The target is a probable thymidylate kinase from Thermococci.

Target sequence: MFIVLEGIDGAGKSTQAKLLAEWFENRGYEVVLTKEPTDTPFGKLIRRLVLTGGKEGIIDGAKISHEAEALLFAADRAEHVDKLIKPSLEAGKVVISDRYFYSSLAYQWARGLDLEWLIDLNRFAVKPDIVFLLDLPVKESMNRIRSRKVKSEFDKIFELQRKVRENYLKLAEMFPEMKIINAMEDVETVHNQIIALIETLLGEE

Starting binder sequence: MKDIDYMQVHYFLSYINDPEAAGSDEDFELFGKNILERYKGNEEIKELLKKAVENGKLSEKRKEFMEKLFEEN

Predicted complex (target, then binder):
């Protein structure tokens, strides 16, 4: 079984992925808990070139293009699929990934890249059995940094987060494996909603 | 005037709010150094990051690193 957790930051993806892994382990499953970007050399390259965006940018300090950024995430994912996800699934293990290609679609589409091109970039991806979109209003995710002194920059980051969330909700209409979970609830309630869907999926097998 | 990469700022805010999603302490420290260097002189971004660090979910080690870094810049 291949399970993915998605959502904007502050939605509790890593917490819920860990709880889900423990739930499967307690039921006698072998579990692979993983994430993207990975901790492999590809994921480290993304962190150095894309996420940090510092002096280690490509050639004379110029920022890498949005296309190069998207391709780097896809390259990390291609190795993740080939070296970890697919072999683990073939070994009968449960794979739980904190982020997958749905993150690339939601975030890179928000950068202005073509959605159909982004989908094509990820054509190698193994289809998850279920994707949990942990959804909450951007207001709730960003409440901790609101201040009158930073209003201009806060408004721009808020708008970007809102666009990413809207993209996720549109993707949930396009990809039937995506299930929207109300992440406004407490940790235990969110976990129980996830488990209810997992139990339905397991009962049908 | 350099354009602000709001996606990059967003990525850093995500590390502040989800410590299990963040890479190593070394990766985090490199990211913090680079983002403050890149937006050197932008007091609005600096203040936004200070608020995020104060109210975020960073480990004590990472929080202390960022606080020292803010004092140096």
């Amino acid at each position: 079984m291949f399970i993915v957790l998605e959502g904007i930051d502050g939605a509790g993806k890593s917490t819920q992925a860990k709880l889900l892994a423990e739930w499967f382990e307690n039921r006698g499953y072998e579990v692979v808990l993983t994430k993207e970007p990975t901790d492999t050399p590809f994921g480290k390259l993304i962190r150095r070139l894309v996420l940090t965006g510092g002096k280690e940018g490509i050639i004379d300090g110029a920022k890498i293009s949005h296309e190069a950024e998207a391709l780097l995430f896809a390259a990390d994912r291609a190795e993740h699929v080939d070296k970890l996800i697919k072999p683990s699934l073939e070994a009968g293990k449960v794979v739980i990934s904190d982020r997958y290609f749905y993150s690339s679609l939601a975030y890179q589409w928000a950068r202005g890249l073509d959605l159909e091109w982004l989908i094509d970039l990820n054509r190698f991806a193994v289809k998850p059995d279920i994707v949990f979109l942990l959804d909450l209003p951007v207001k709730e995710s960003m409440n901790r940094i609101r201040s009158r002194k930073v209003k201009s920059e806060f408004d721009k980051i808020f708008e970007l987060q809102r666009k990413v969330r809207e993209n996720y909700l549109k993707l949930a209409e396009m990809f039937p494996e995506m299930k929207i979970i109300n992440a406004m609830e407490d940790v235990e309630t969110v976990h129980n909603q996830i488990i209810a869907l997992i139990e339905t999926l397991l009962g049908e097998e | 005037m350099k354009d602000i990469d709001y996606m990059q700022v967003h990525y850093f805010l995500s590390y502040i709010n989800d410590p299990e999603a963040a890479g190593s302490d070394e990766d985090f420290e490199l990211f913090g150094k680079n983002i403050l260097e890149r937006y050197k002189g932008n007091e609005e971004i600096k203040e936004l990051l200070k608020k995020a660090v104060e109210n975020g979910k960073l480990s004590e080690k990472r929080k202390e690193f960022m606080e020292k870094l803010f004092e140096e810049n």

Every structure and outcome here reflects a computational prediction of the interface, and none is a laboratory measurement.

## Design 1

Problem: Is the D5G/E44D variant of the starting binder worth pursuing for predicted binding?

Solution: No, it is predicted to bind worse. The binder's loop residue D5 forms a salt bridge with target R111, which glycine cannot make. E44D keeps a negative charge at a position near target E153. The variant cannot be placed reliably, so the lost bridge is only a plausible cause.

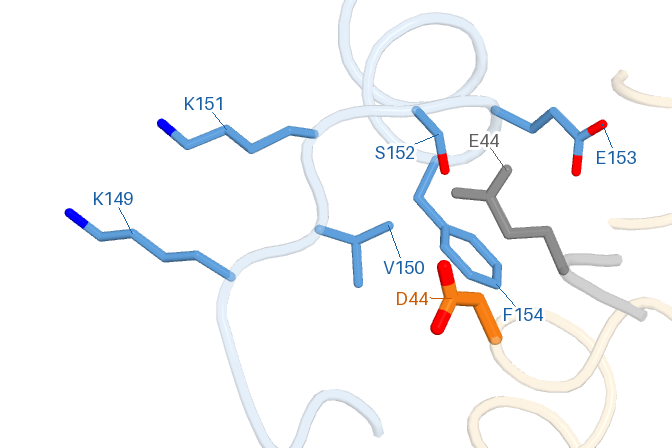
Binder substitution E44D near target V150, K151, S152 and E153, with the old side chain gray, the new one orange and target residues blue. Only one of the repeated predictions is pictured each time, with dashes for its possible hydrogen bonds; a bond that most other predictions lack is treated as absent in the text.

## Design 2

Problem: Is L13Q/K57R predicted to be harmful or helpful to the complex?

Solution: Harmful, and no dependable binding arrangement emerges. Binder L13, in helix 1, rests against target I157, and polar glutamine probably suits that hydrophobic neighbor less well. K57R keeps a positive loop residue where it could repel target R144. The starting binder remains the best design so far.

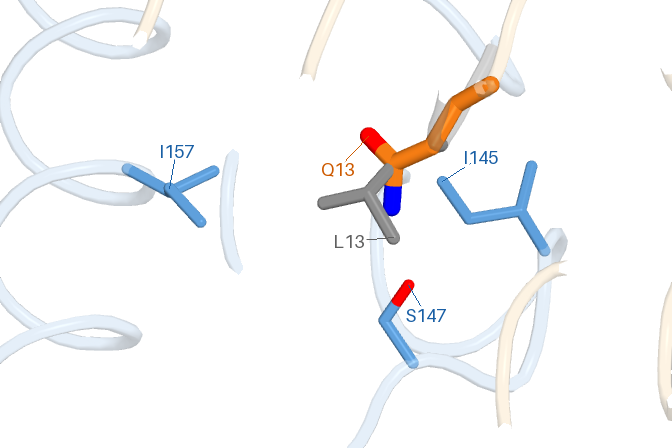
L13Q with target I145, S147 and I157.

## Design 3

Problem: Does M7L/K57H reduce the binder's predicted affinity?

Solution: Yes, it reduces it, leaving the binder's position uncertain. Binder M7 fits against target Y107, R111 and L160, and branched leucine may not follow the same contour. K57H should ease repulsion from target R144, but any benefit is hidden in the combined result.

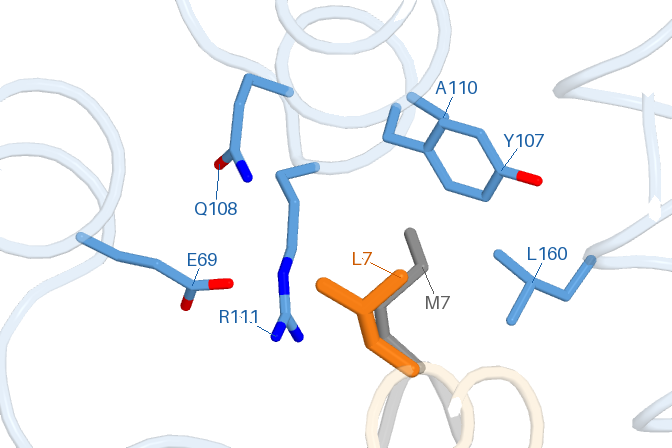
M7L with target Y107, R111 and L160.

## Design 4

Problem: Is predicted binding better after H10R/S14P, or not?

Solution: It is worse, with no trustworthy placement. Binder H10 hydrogen-bonds to target D9, Y107 and Q161, and binder S14 also touches that D9. Arginine changes the size and charge of the first contact. Proline is the stronger suspect, since it tends to disrupt helices and here falls within helix 1.

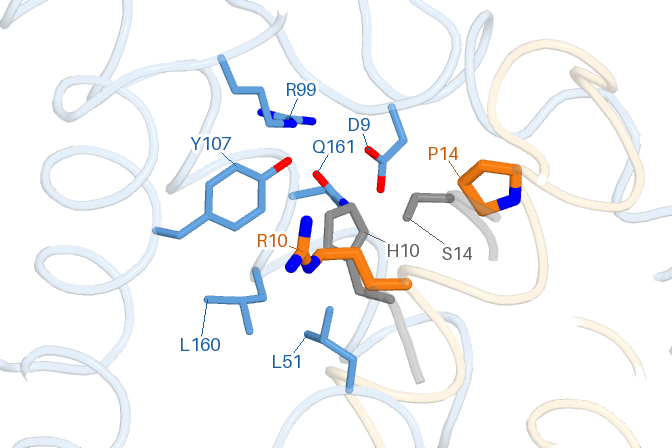
H10R/S14P with target D9, R99, Y107 and Q161.

## Design 5

Problem: Does F31E/R38M/A52R improve predicted complementarity with the target?

Solution: No, predicted binding worsens and the binding mode is unresolved. F31E puts a charge where the binder's helix 2 meets target L51 and T52. R38M removes a positive charge near target K63, but also the side chain that hydrogen-bonds to the target's G53 backbone. A52R adds bulk where alanine only grazes target I145. Any of the three could be responsible.

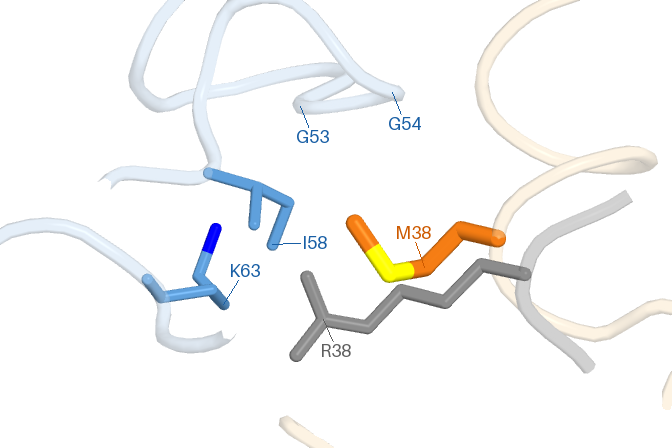
R38M with target G53, G54 and K63.

## Design 6

Problem: Determine whether H10R/E44D retains, exceeds or falls short of the predicted binding of the best design so far.

Solution: It roughly retains it and is not carried forward. Binder R10 replaces histidine's hydrogen bonds with a salt bridge to target D9 and reaches target L160, but approaches the positive target R99. Binder D44 still sits by the negative target E153. That this pair is tolerated points toward S14P in design 4 and D5G in design 1 as the likelier causes of those losses.

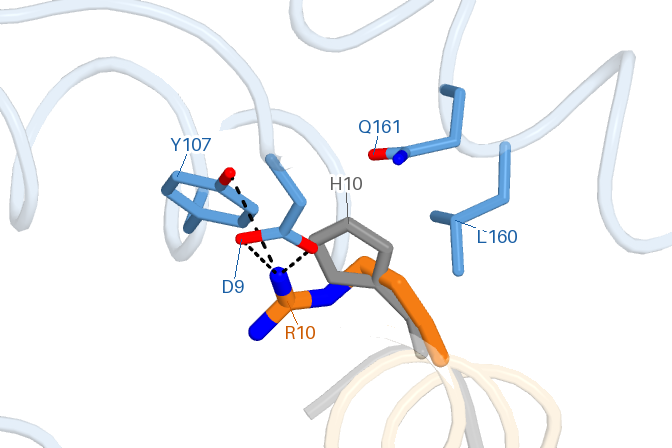
H10R with target D9, Y107, L160 and Q161.

## Design 7

Problem: Is D5A/L48E worth pursuing for predicted binding?

Solution: No, it is expected to bind worse, and its placement is doubtful. Alanine removes the salt bridge to target R111. Binder L48, in helix 3, nestles among target I145, V150, E153 and I157, so glutamate would probably bury a charge among hydrophobic groups and beside another acid.

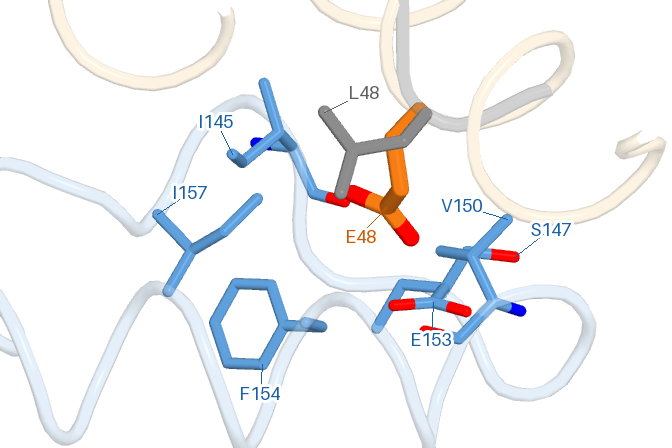
L48E, with the variant laid onto the earlier design's pose, among target I145, V150, E153 and I157.

## Design 8

Problem: Is E20R/F31S/N55H predicted to be harmful or helpful to the complex?

Solution: Neither; it is roughly neutral and is set aside. Binder R20 gains a hydrogen bond to target S14 from a previously peripheral loop position. Binder S31 touches target T52 but loses L51, and binder H55 stays against target R144 without asparagine's hydrogen bonds. Gains and losses may cancel, and an aromatic ring at binder position 31 appears dispensable.

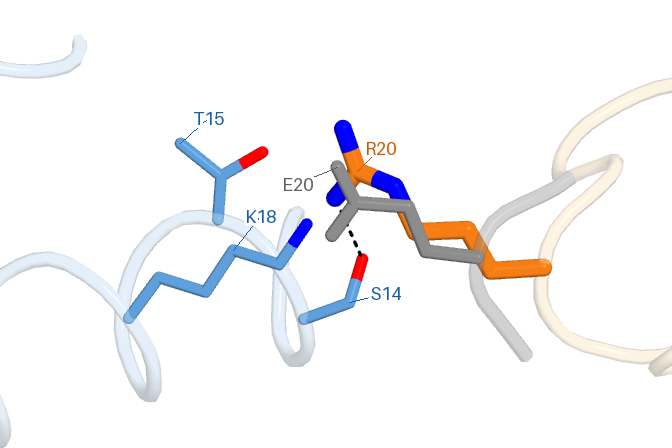
E20R with target S14, T15 and K18.

## Design 9

Problem: Does Y11L/N17H reduce the binder's predicted affinity?

Solution: No, it leaves it about as is, and the starting binder stays the best design so far. Binder L11 keeps the contact with target L51 but lacks tyrosine's hydroxyl for bonding to target E69. Binder H17 hydrogen-bonds to the target's R144 backbone and touches its I145. The binder shifts, trading its D5 salt bridge for one between binder E20 and target K18.

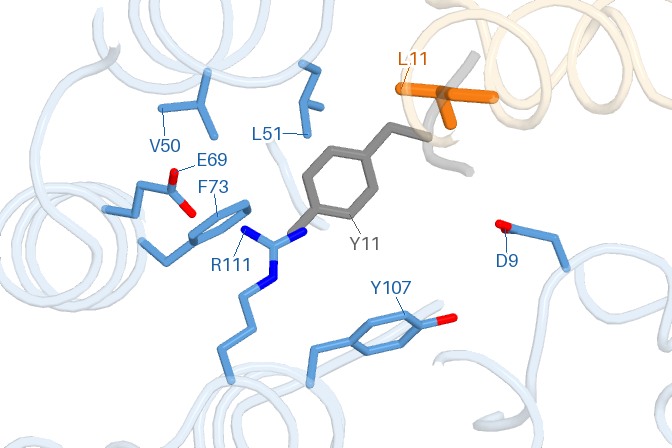
Y11L with target L51, E69 and F73.

## Design 10

Problem: Is predicted binding better after I4W/D5T, or not?

Solution: It is worse, and the binder finds no convincing position. Tryptophan adds a large ring where binder I4 merely brushes target E153. Threonine, like glycine and alanine earlier, cannot form the salt bridge with target R111. That pattern suggests D5 is useful, although it never changes alone.

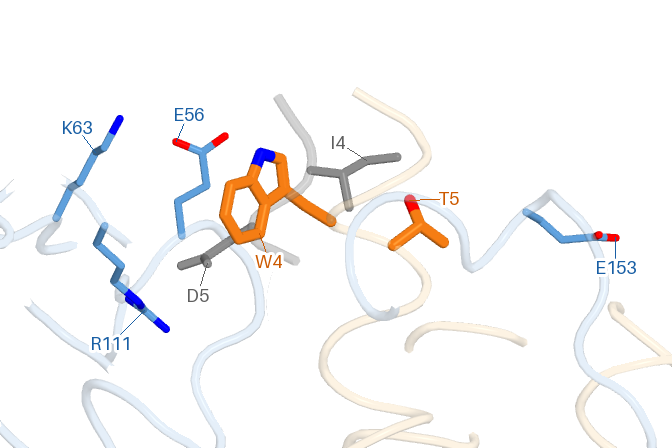
I4W/D5T with target K63, R111 and E153.

## Design 11

Problem: Does S14M/L48I improve predicted complementarity with the target?

Solution: Yes, predicted binding improves, making this the best design so far. Binder M14 still touches target D9, with a longer, nonpolar side chain. Binder I48 keeps leucine's partners, target I145, V150, E153 and I157, and preserves the hydrophobic character that glutamate lacks. Nearby, binder N17 takes over from H10 in hydrogen-bonding to target D9, and binder L13 moves from target I157 to I145. A snugger fit is plausible, but neither substitution can be credited alone.

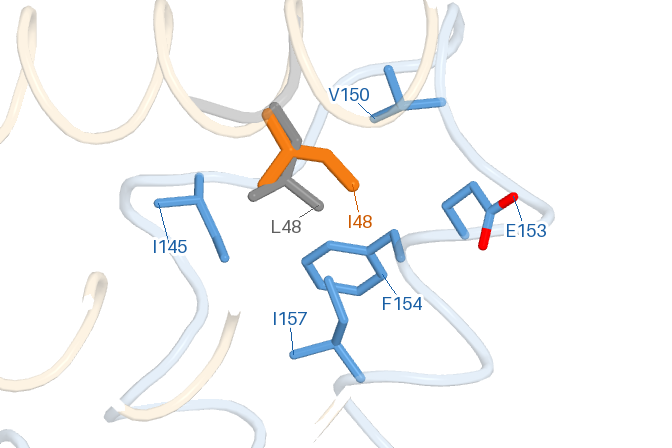
L48I with target I145, V150, F154 and I157.

## Design 12

Problem: Determine whether E20Q/E47L, added to design 11, retains, exceeds or falls short of its predicted binding.

Solution: It roughly retains it, so neither substitution is kept. Binder position 20 remains at the fringe of the interface, and binder L47 meets target K149 and V150 just as glutamate does. Neither acid appears essential here.

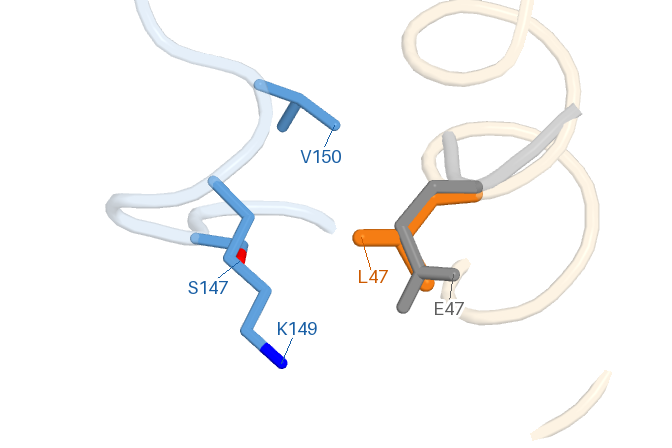
E47L with target S147, K149 and V150.

## Design 13

Problem: Is Y6K/N17E/A22Q worth pursuing for predicted binding?

Solution: No, it is predicted to bind far worse than design 11, with no credible arrangement. Binder Y6 hydrogen-bonds to target E153 and lies against target K156 and I157; lysine removes the ring and could repel K156. N17E puts an acid where asparagine hydrogen-bonds to target D9 and R144, risking repulsion from D9. Binder A22 hardly reaches target R47, so the first two substitutions are the likelier causes.

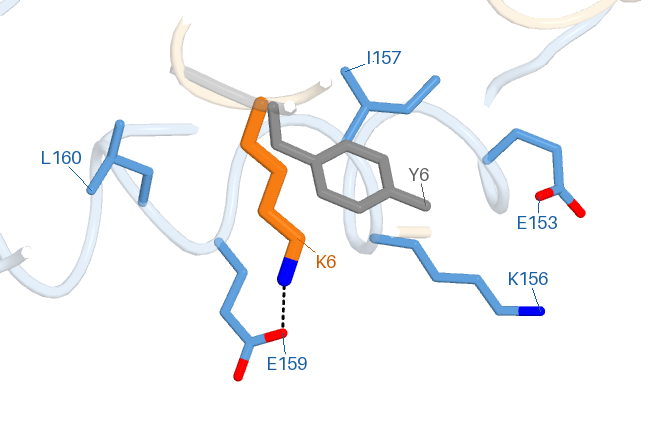
Y6K with target E153, K156 and I157.

## Design 14

Problem: Is H10M/F31I predicted to be harmful or helpful to the complex?

Solution: Helpful, by a large margin, and it replaces design 11 as the best design so far. Binder M10 gives up histidine's hydrogen bond to target Y107, but lies against Y107 and Q161 and extends to L160. A flexible, uncharged chain may suit this partly hydrophobic site; arginine also reaches L160, but brings its charge near target R99. Binder I31 keeps target L51 and trades T52 for R47, while binder Y11 gains contact with target V50. Each substitution's share of the gain is unknown.

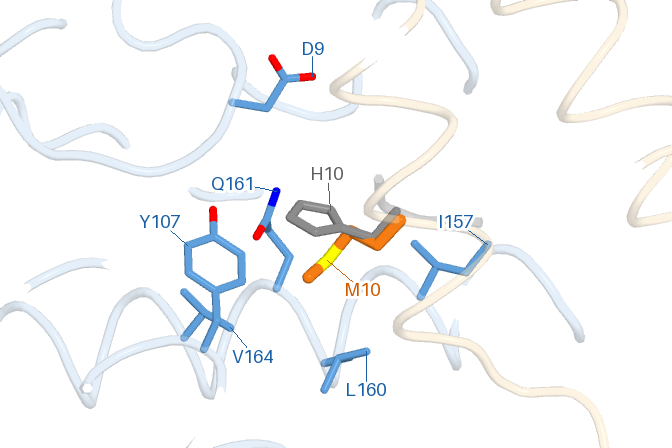
H10M with target Y107, L160 and Q161.

## Design 15

Problem: Does Y15Q/D27E reduce the binder's predicted affinity?

Solution: No, it stays about level with design 14, which remains the best design so far. Binder Q15 largely gives up the tyrosine ring's contact with target R47 and L51. The longer acid at binder position 27, in helix 2, switches its salt bridge from target R48 to R47, exchanging one ion pair for another.

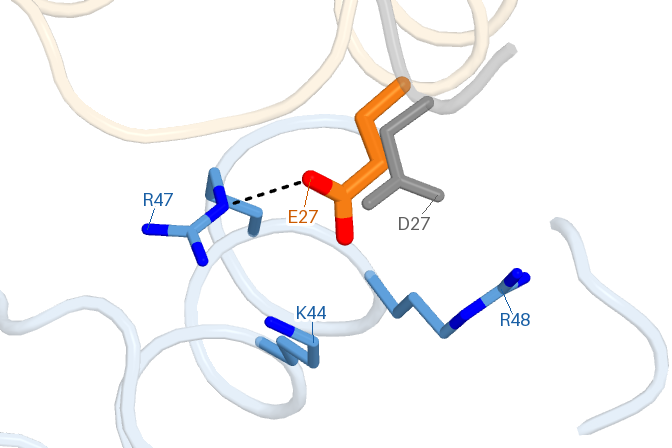
D27E with target K44, R47 and R48.

## Design 16

Problem: Is predicted binding better after Y15Q/A21D/I45L, or not?

Solution: Better, yes, and all three are carried forward. Binder Q15 again has little contact with target R47 and L51, and binder L45 meets target E153 as isoleucine does. The clearest addition is a salt bridge from the binder's loop residue D21 to target R47, while binder D27 keeps its bridge to R48. That pairing may explain the gain, but A21D is not tested alone.

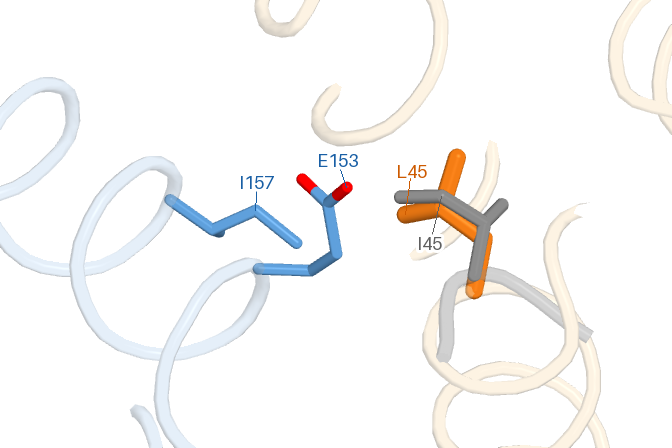
I45L with target E153 and I157.

## The overall best design

Design 16 is the overall best, carrying H10M/S14M/Y15Q/A21D/F31I/I45L/L48I. It is predicted to bind far better than the starting binder, with a confidently modelled interface.

Final binder sequence: MKDIDYMQVMYFLMQINDPEDAGSDEDFELIGKNILERYKGNEELKEILKKAVENGKLSEKRKEFMEKLFEEN

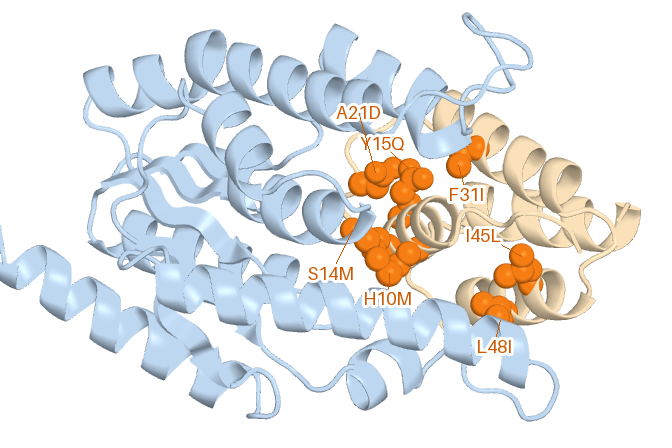
The whole final complex, with the target pale blue, the binder pale orange and side chains that differ from the start as orange spheres.

## What this target wants from a binder

The predictions favor hydrophobic side chains along the binder's helix 1: Y6 against target K156 and I157, M7 and M10 against target Y107 and L160, L13 against target I145 and I157, and M14 beside target D9 and Y107. They also favor a branched hydrophobic residue at binder position 48, facing target I145, V150, F154 and I157, and one at position 31, facing target L51, though serine is tolerated there.

Around these contacts, the favored design pairs binder acids with target bases: D5 with R111, D18 with K35, E20 with K18, D21 with R47 and D27 with R48. Neutral hydrogen-bonding groups serve the target's acids, with binder Y6 at target E153, Y11 at E69 and N17 at D9.

The predictions argue against proline within helix 1, acids at binder positions 17, 31 and 48, lysine at 6, leucine at 7, glutamine at 13 and the removal of D5. Because every substitution comes with at least one other, these preferences are inferences from combinations.